The target was a GIY-YIG domain-containing protein from unclassified Betaproteobacteria.

Target sequence: MRYRIEARSGYLDCSVSGRDTADDMREFLHAVQAACRQHGCPKILLLIRNSRVIFKPEDYGLSSYVPDLVSPSCQVALLGDSNELHAAHEYIEVVARQQHVNARAFRDEAAALRWLQGAPEPERRYRFARIVLLGAPANAGVYALWDDEELVYYGRAQGGDVTIRSRLLDHLEGRLSATRASHYSWELCEDPAAREAELLAEYRRIFGRPPRFNAAS

Starting minibinder: MSELERRLEAIADSFNGLFLFHHLLDRMEGKYSKEERKRIIEAFFDAASKGDFDKVAEIIRRAA

The predicted pose of the binder on its target:
């Protein structure tokens, strides 16, 4: 296995490539955490390129690969060099947020570095694609659909086995009223009906109308 | 389990899933059409999102 961990001004530059066993990957992740603790640098650029992880499928158990990787207060920039890898990173971003872990997906290294170096936290919106939607909360709450920069729909997930994830997948698969969406966002809350009503009322106050697909239903 | 331990477990699970995904990509290299790759990858994340790691392992084995 070939990996590099370099302390740079204000972040850790971490990369790995080549043929790697499960033990090699575990050792890499432990080394990243040790470097973070030693240098006091909670900002991580992670790049995995041309990696060929070689292990038996029976070694897939989550507890077998538990790394002491990052403090939950860290920023982790996941730099992907393919569309498939980027989609995996986008899924991780949604799942990590639910645990208050700040991991974000990037295709562009310069954008990743700007974020690690203090650029404001962007609004939490996620691409409306099946892999990314599978990361959405399996919980009650509210969600929004976006067509580029326009918020076009508010909805809620409440009651029975209905979750933010199941509602978003229903929209994607055409089981709910047709909407065009490029992105989604979500918020966990105790009373989804009340929160949805607040969001709709605020939208009406600002724009003088409901969101486009709430009116057209 | 403490709040911190839950967060660490969640990020560890995500990285374990990422390494299993890299293994899947390696096994699929040069073997599948673009559409077949898409279906297999979506099945992988569907199983992983449900915590069905027996299904994840089956998907990886079949991608030989």
């Amino acid at each position: 296995m070939r990996y590099r961990i370099e302390a740079r001004s204000g972040y850790l530059d971490c990369s790995v490539s080549g043929r790697d066993t499960a033990d090699d990957m575990r050792e890499f992740l432990h080394a990243v955490q040790a470097a973070c603790r030693q240098h006091g640098c909670p900002k991580i650029l992670l790049l995995i390129r041309n990696s060929r992880v070689i292990f038996k499928p029976e070694d897939y158990g989550l507890s077998s690969y538990v790394p002491d990787l990052v403090s939950p207060s860290c920023q982790v920039a996941l730099l992907g060099d393919s569309n498939e890898l980027h989609a995996a990173h986008e899924y991780i971003e949604v799942v990590a947020r639910q645990q208050h872990v700040n991991a974000r997906a990037f295709r562009d290294e310069a954008a990743a570095l700007r974020w690690l170096q203090g650029a404001p936290e962007p609004e939490r919106r996620y691409r409306f694609a099946r892999i990314v939607l599978l990361g959405a909360p399996a919980n009650a709450g509210v969600y929004a659909l976006w067509d580029d920069e326009e918020l076009v729909y508010y909805g809620r997930a409440q009651g029975g086995d209905v979750t933010i994830r199941s509602r978003l997948l229903d929209h994607l698969e055409g089981r709910l009223s047709a909407t065009r969406a490029s992105h989604y966002s979500w918020e966990l809350c105790e009373d989804p009906a009340a929160r949805e009503a607040e969001l709709l009322a605020e939208y009406r106050r600002i724009f003088g109308r409901p969101p486009r697909f709430n009116a057209a239903s | 389990m403490s709040e911190l331990e839950r967060r660490l477990e969640a990020i560890a699970d995500s990285f374990n899933g990422l390494f299993l995904f890299h293994h899947l990509l390696d096994r699929m290299e040069g073997k599948y059409s673009k559409e077949e790759r898409k279906r297999i990858i979506e099945a992988f994340f569907d199983a992983a999102s449900k915590g069905d790691f027996d299904k994840v392992a089956e998907i990886i084995r079949r991608a030989a």

None of these binders was made or tested; structures and binding effects alike were computed.

We began with three swaps in the binder: Arg27 to Tyr, Ala48 to Gly and Phe53 to Leu. The model expected binding to fall sharply. These residues, one per helix, had done little at the interface: Arg27 had no stable contact, while Ala48 and Phe53 only grazed the target's Tyr91 and Tyr60. Yet the variant could not be placed reliably. Perhaps the binder's own fold suffered, but the contacts didn't say. The starting design remained our template.

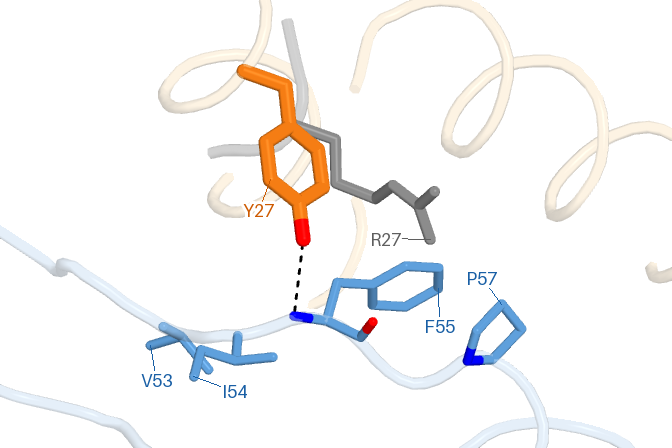
Arg27 to Tyr near the target's Val53, Ile54 and Phe55, with the old side chain gray, the new one orange and target residues blue. Only one of the repeated predictions is pictured each time, with dashes for its possible hydrogen bonds; the text counts only contacts that most of the models share.

Round two combined Arg7 to Ile, Ala10 to Asn and Phe45 to Ala. The binder ended up much worse in predicted binding, with no trustworthy pose. Arg7 had hydrogen-bonded to the backbone of the target's Gln99, and Ala10 had rested against that same residue. Phe45, on helix two, had covered the target's Ala88, Tyr91 and Ile131, a greasy patch that alanine could hardly fill. Any of the three might have contributed.

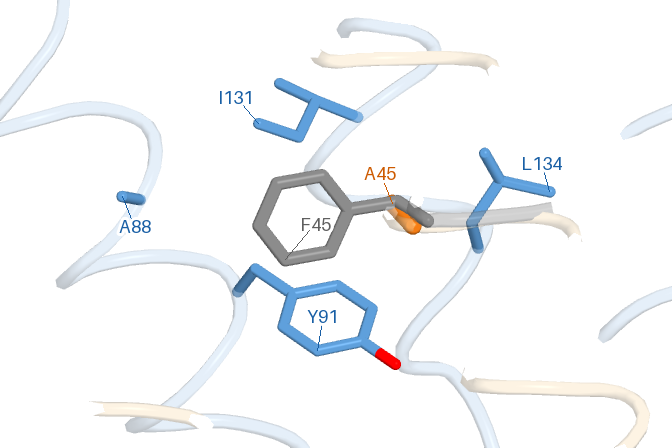
Phe45 to Ala beside the target's Ala88, Tyr91, Ile131 and Leu134.

Then came a single swap on helix one, His22 to Arg. Versus the template, it was predicted to bind far worse. The histidine had nestled against the target's Ile48 and Leu85; with arginine, the model found no convincing arrangement. A long, charged side chain presumably suited those hydrophobic neighbors less than a compact ring did.

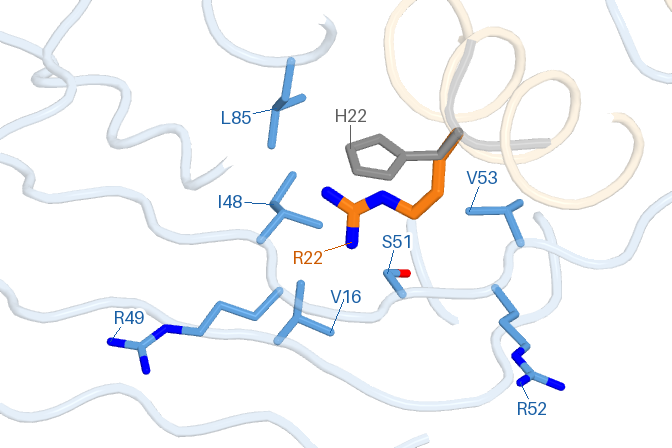
His22 to Arg, laid onto the earlier pose, among the target's Ile48, Ser51 and Leu85.

Round four took Arg7 to Ile alone, and the modelled grip was far looser. Arginine had lain along the target's Gln99 and His100, donating that backbone hydrogen bond. Isoleucine, with no side-chain donor, merely brushed the target's Asp68. The pose shifted, and the binder's Asn16 and Ser49 lost their packing against the target's Leu62 and Tyr91. So Arg7 seemed to help hold the whole binder in register.

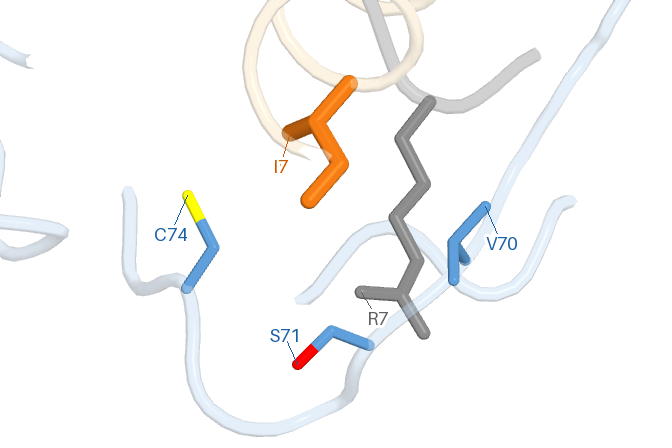
Arg7 to Ile, with the old binder laid onto the new pose, near the target's Val70, Ser71 and Cys74.

Next were Phe19 to Leu, His22 to Leu and Arg61 to Lys. The model expected a steep drop in binding and offered no dependable pose. Phe19 had sat against the target's Met25 and Leu29, and Arg61, on helix three, had formed a salt bridge with the target's Glu58. The swaps looked mild, but they removed neighboring rings from helix one, which may have spoiled the fit. Their effects could not be separated.

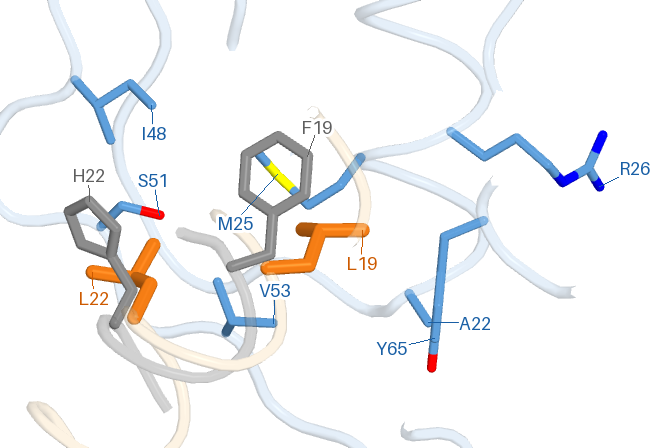
Phe19 to Leu and His22 to Leu, laid onto the earlier pose, near the target's Met25, Ile48 and Val53.

As for round six, Leu4 to Tyr, predicted binding ended up better. Near the start of helix one, leucine had made no lasting contact, whereas tyrosine just reached the target's Pro67 and Val70. Its larger ring plausibly extended the hydrophobic interface, although the touch was light, and the binder's His23 lost a hydrogen bond to the backbone of the target's Phe55. This variant became the template.

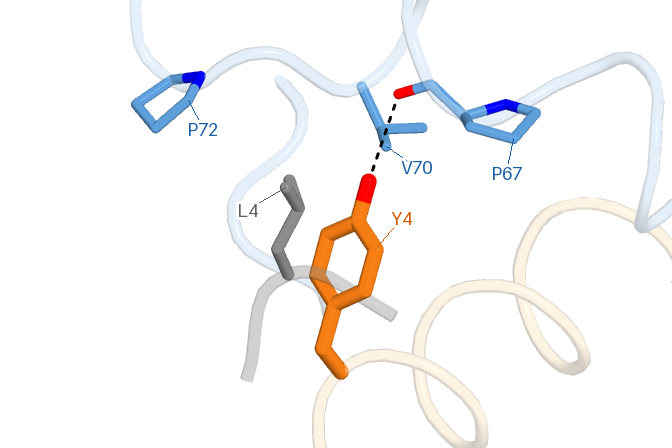
Leu4 to Tyr beside the target's Pro67, Val70 and Pro72.

Round seven changed Arg37 to His, on helix two. Against the new template, computed binding was worse. Arginine had made a salt bridge with the target's Glu84, which histidine, shorter and mostly uncharged, scarcely reached. The binder's Asn16 and Ile41 also came away from the target's Leu62 and Ile131. The site apparently wanted both length and positive charge.

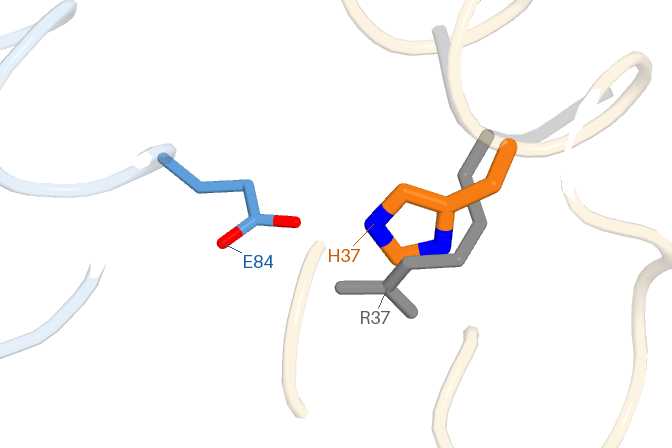
Arg37 to His opposite the target's Glu84.

With Asp26 to Asn, late in helix one, the binder was predicted to hold on more loosely. Asparagine still lay against the target's Arg52 and added a hydrogen bond to the backbone of its Ser51, but aspartate's salt bridge to Arg52 was gone. Since the two side chains are nearly the same shape, charge was the likely difference.

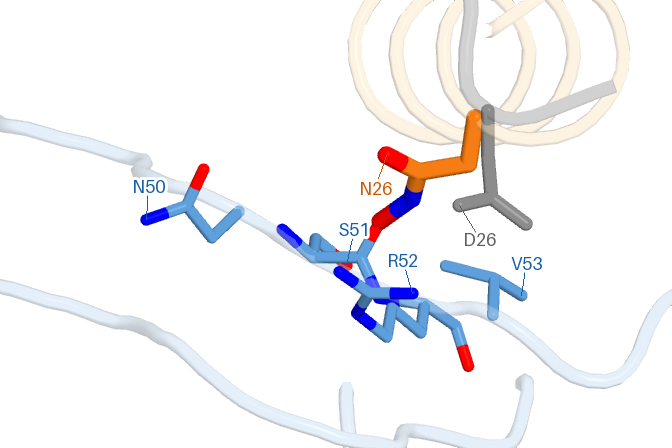
Asp26 to Asn beside the target's Ser51 and Arg52.

Round nine brought Leu8 to Gln, Phe19 to Leu and His22 to Arg. The model expected binding to fall a long way. In a shifted pose, Gln8 hydrogen-bonded to the target's Asp68, where leucine had covered its Val66, Pro67 and Val70. Leu19 kept the target's Met25 and Ile48 but traded Leu29 for Asp20. Arg22 left the target's Leu85 and paired with its Asp81, while the binder's Asp26 lost its salt bridge. New polar contacts apparently did not make up for the disruption, though no one swap could be singled out.

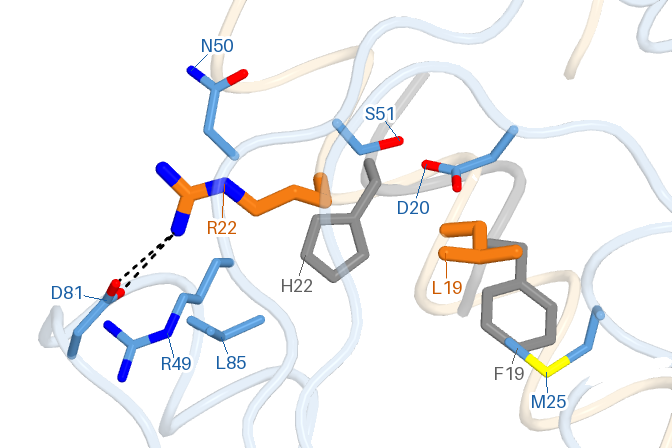
Phe19 to Leu and His22 to Arg near the target's Asp20, Met25, Asp81 and Leu85.

We moved on to Leu20 to Ile, Glu29 to Met and Phe45 to Tyr. Predicted binding ended up much worse, and the pose was uncertain. Leu20 had touched the target's Pro57, and Glu29, in the loop after helix one, had made another salt bridge to the target's Arg52. Methionine removed that charge, isoleucine added a branch near the helix backbone, and tyrosine brought a hydroxyl to Phe45's hydrophobic patch. Each was a possible cost.

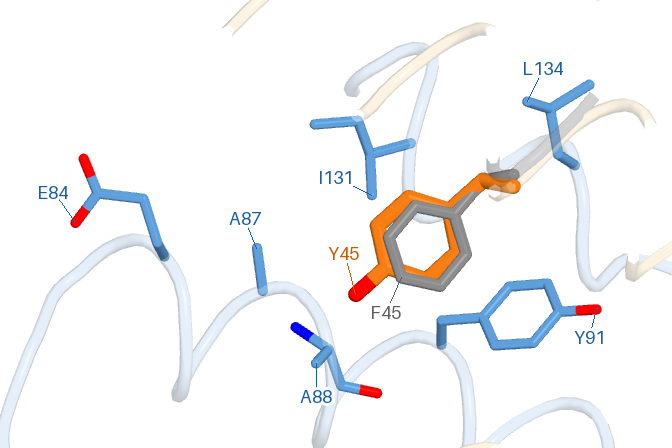
Phe45 to Tyr beside the target's Ala88, Tyr91 and Ile131.

Round eleven revisited His22 to Arg, now alone on the Tyr4 template. It was predicted to bind far worse. Arginine kept the target's Ile48 and reached its Arg49 and Asp81, making a salt bridge with the latter, but gave up histidine's contacts with Ser51 and Leu85. The binder also lost the bridge from Asp26 to the target's Arg52 and the backbone hydrogen bond from Ser49 to the target's Tyr91. The new ion pair seemed to come at the expense of the surrounding fit.

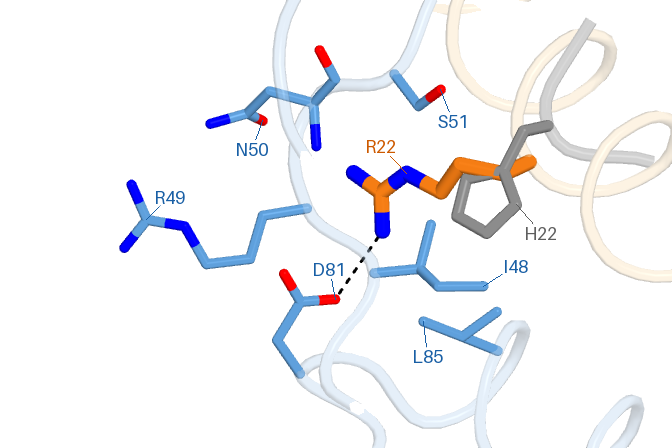
His22 to Arg among the target's Ile48, Arg49, Asp81 and Leu85.

Then came Ala12 to Met, Asp26 to Glu and Ser49 to Tyr. Modelled binding was far looser, with no credible placement. Ala12 had sat against the target's Leu62 and Ser63, and Asp26 against its Arg52. Ser49, on helix two, had touched the target's Tyr91 and Leu134, with backbone hydrogen bonds to Tyr91 and Arg165. Every swap enlarged a side chain already in contact, so crowding was a reasonable guess.

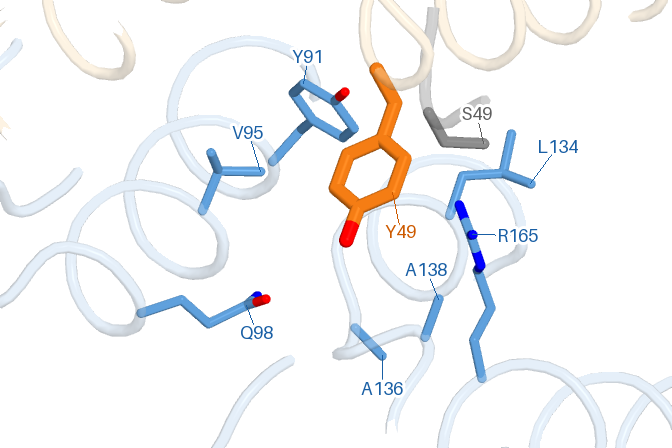
Ser49 to Tyr near the target's Tyr91, Leu134 and Arg165.

For Ala10 to His, the model expected binding to fall substantially. On helix one, histidine kept alanine's contact with the target's Gln99 and added a hydrogen bond to it, while the binder's Phe15 gained packing against the target's Leu29 and Leu46. Those contacts did not explain the loss.

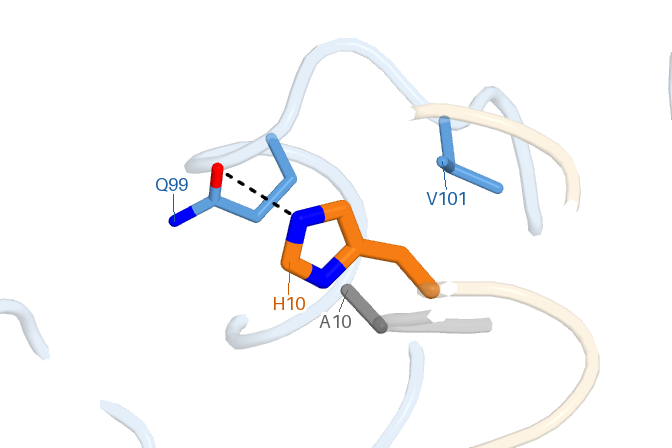
Ala10 to His, with the old binder laid onto the new pose, near the target's Gln99 and Val101.

Round fourteen combined Asn16 to Arg, His23 to Arg and Val56 to Met. The binder ended up with better predicted binding. Arg23, on helix one, hydrogen-bonded to the backbone of the target's Val53, where histidine in the template had only packed. Arg16 skimmed the target's Tyr60 and Leu62, loosening asparagine's contact with Leu62, and position 56, on helix three, had no regular target contact either way. The binder's Glu9 gained a hydrogen bond to the target's Ser63, while Ser49 lost its packing against the target's Tyr91. The added bonds may have helped, but the credit belonged to the set, and all three swaps entered the template.

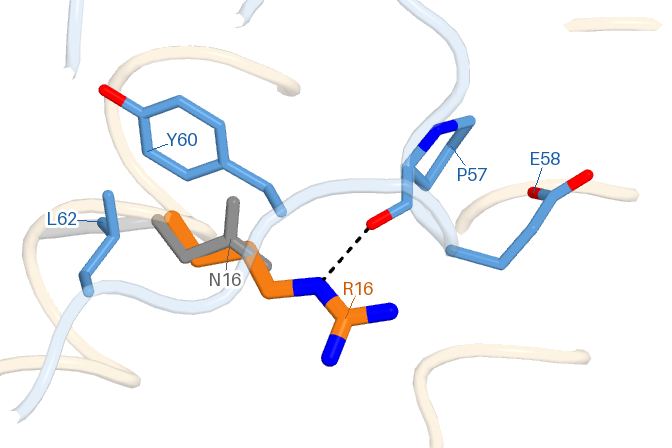
Asn16 to Arg near the target's Pro57, Glu58, Tyr60 and Leu62.

Round fifteen tried Leu8 to Gln by itself. Versus the template, it was predicted to bind about equally well. Leucine's packing against the target's Val66, Pro67 and Val70 gave way to glancing contacts with Ser63, Val66 and Val70, and the binder's Ile11 lost touch with the target's Gln99. That packing was apparently dispensable here. The template kept its leucine.

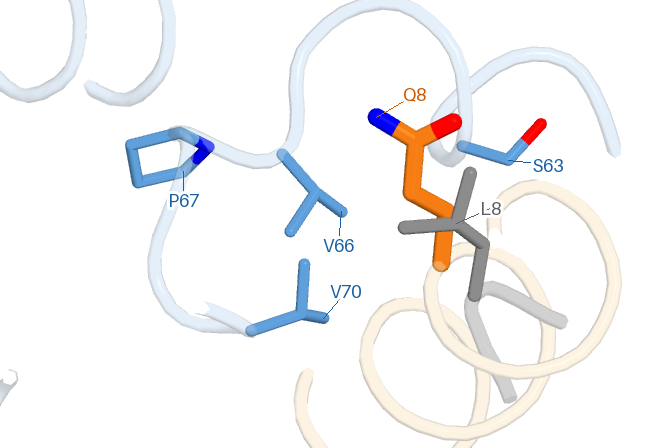
Leu8 to Gln beside the target's Ser63, Val66, Pro67 and Val70.

The best design overall carried Leu4 to Tyr, Asn16 to Arg, His23 to Arg and Val56 to Met. It was predicted to bind far better than the start, with a confidently modelled interface.

Final sequence: MSEYERRLEAIADSFRGLFLFHRLLDRMEGKYSKEERKRIIEAFFDAASKGDFDKMAEIIRRAA

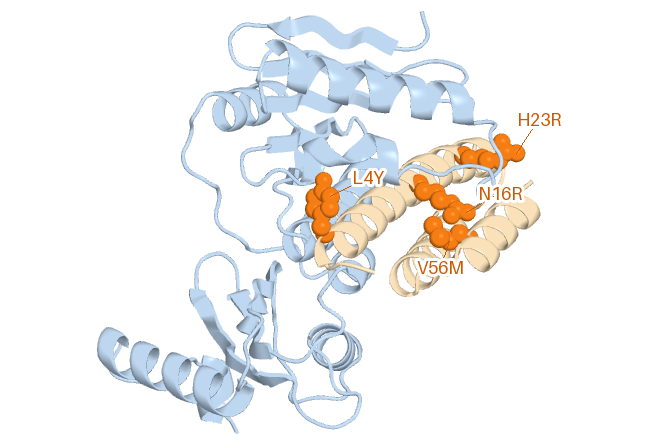
The final complex, with the target pale blue, the binder pale orange and the side chains changed from the start as orange spheres.

So what did this target want? The predictions favored a hydrophobic face on helix one, with the binder's Ile11, Phe15, Leu18 and Phe19 against target residues including Val70, Leu69, Ile92 and Met25. Tyr4 extended that face, and Phe45 on helix two covered the target's Ala88, Tyr91 and Ile131. Of these positions, only 4 was tested alone.

Around that core, the predictions favored specific polar partners on the binder: Arg7 for the target's backbone at Gln99, Asp26 and probably Glu29 for its Arg52, and Arg37 for its Glu84. They also favored a compact histidine at 22, alanine at 10, and Arg16, Arg23 and Met56 as a group, while position 8 tolerated glutamine.

What they advised against was arginine at 22, isoleucine at 7, histidine at 10, removing the charge at 26 or 37 and, less certainly, enlarging Ala12 or Ser49. A new hydrogen bond or salt bridge was never, by itself, a promise of better predicted binding.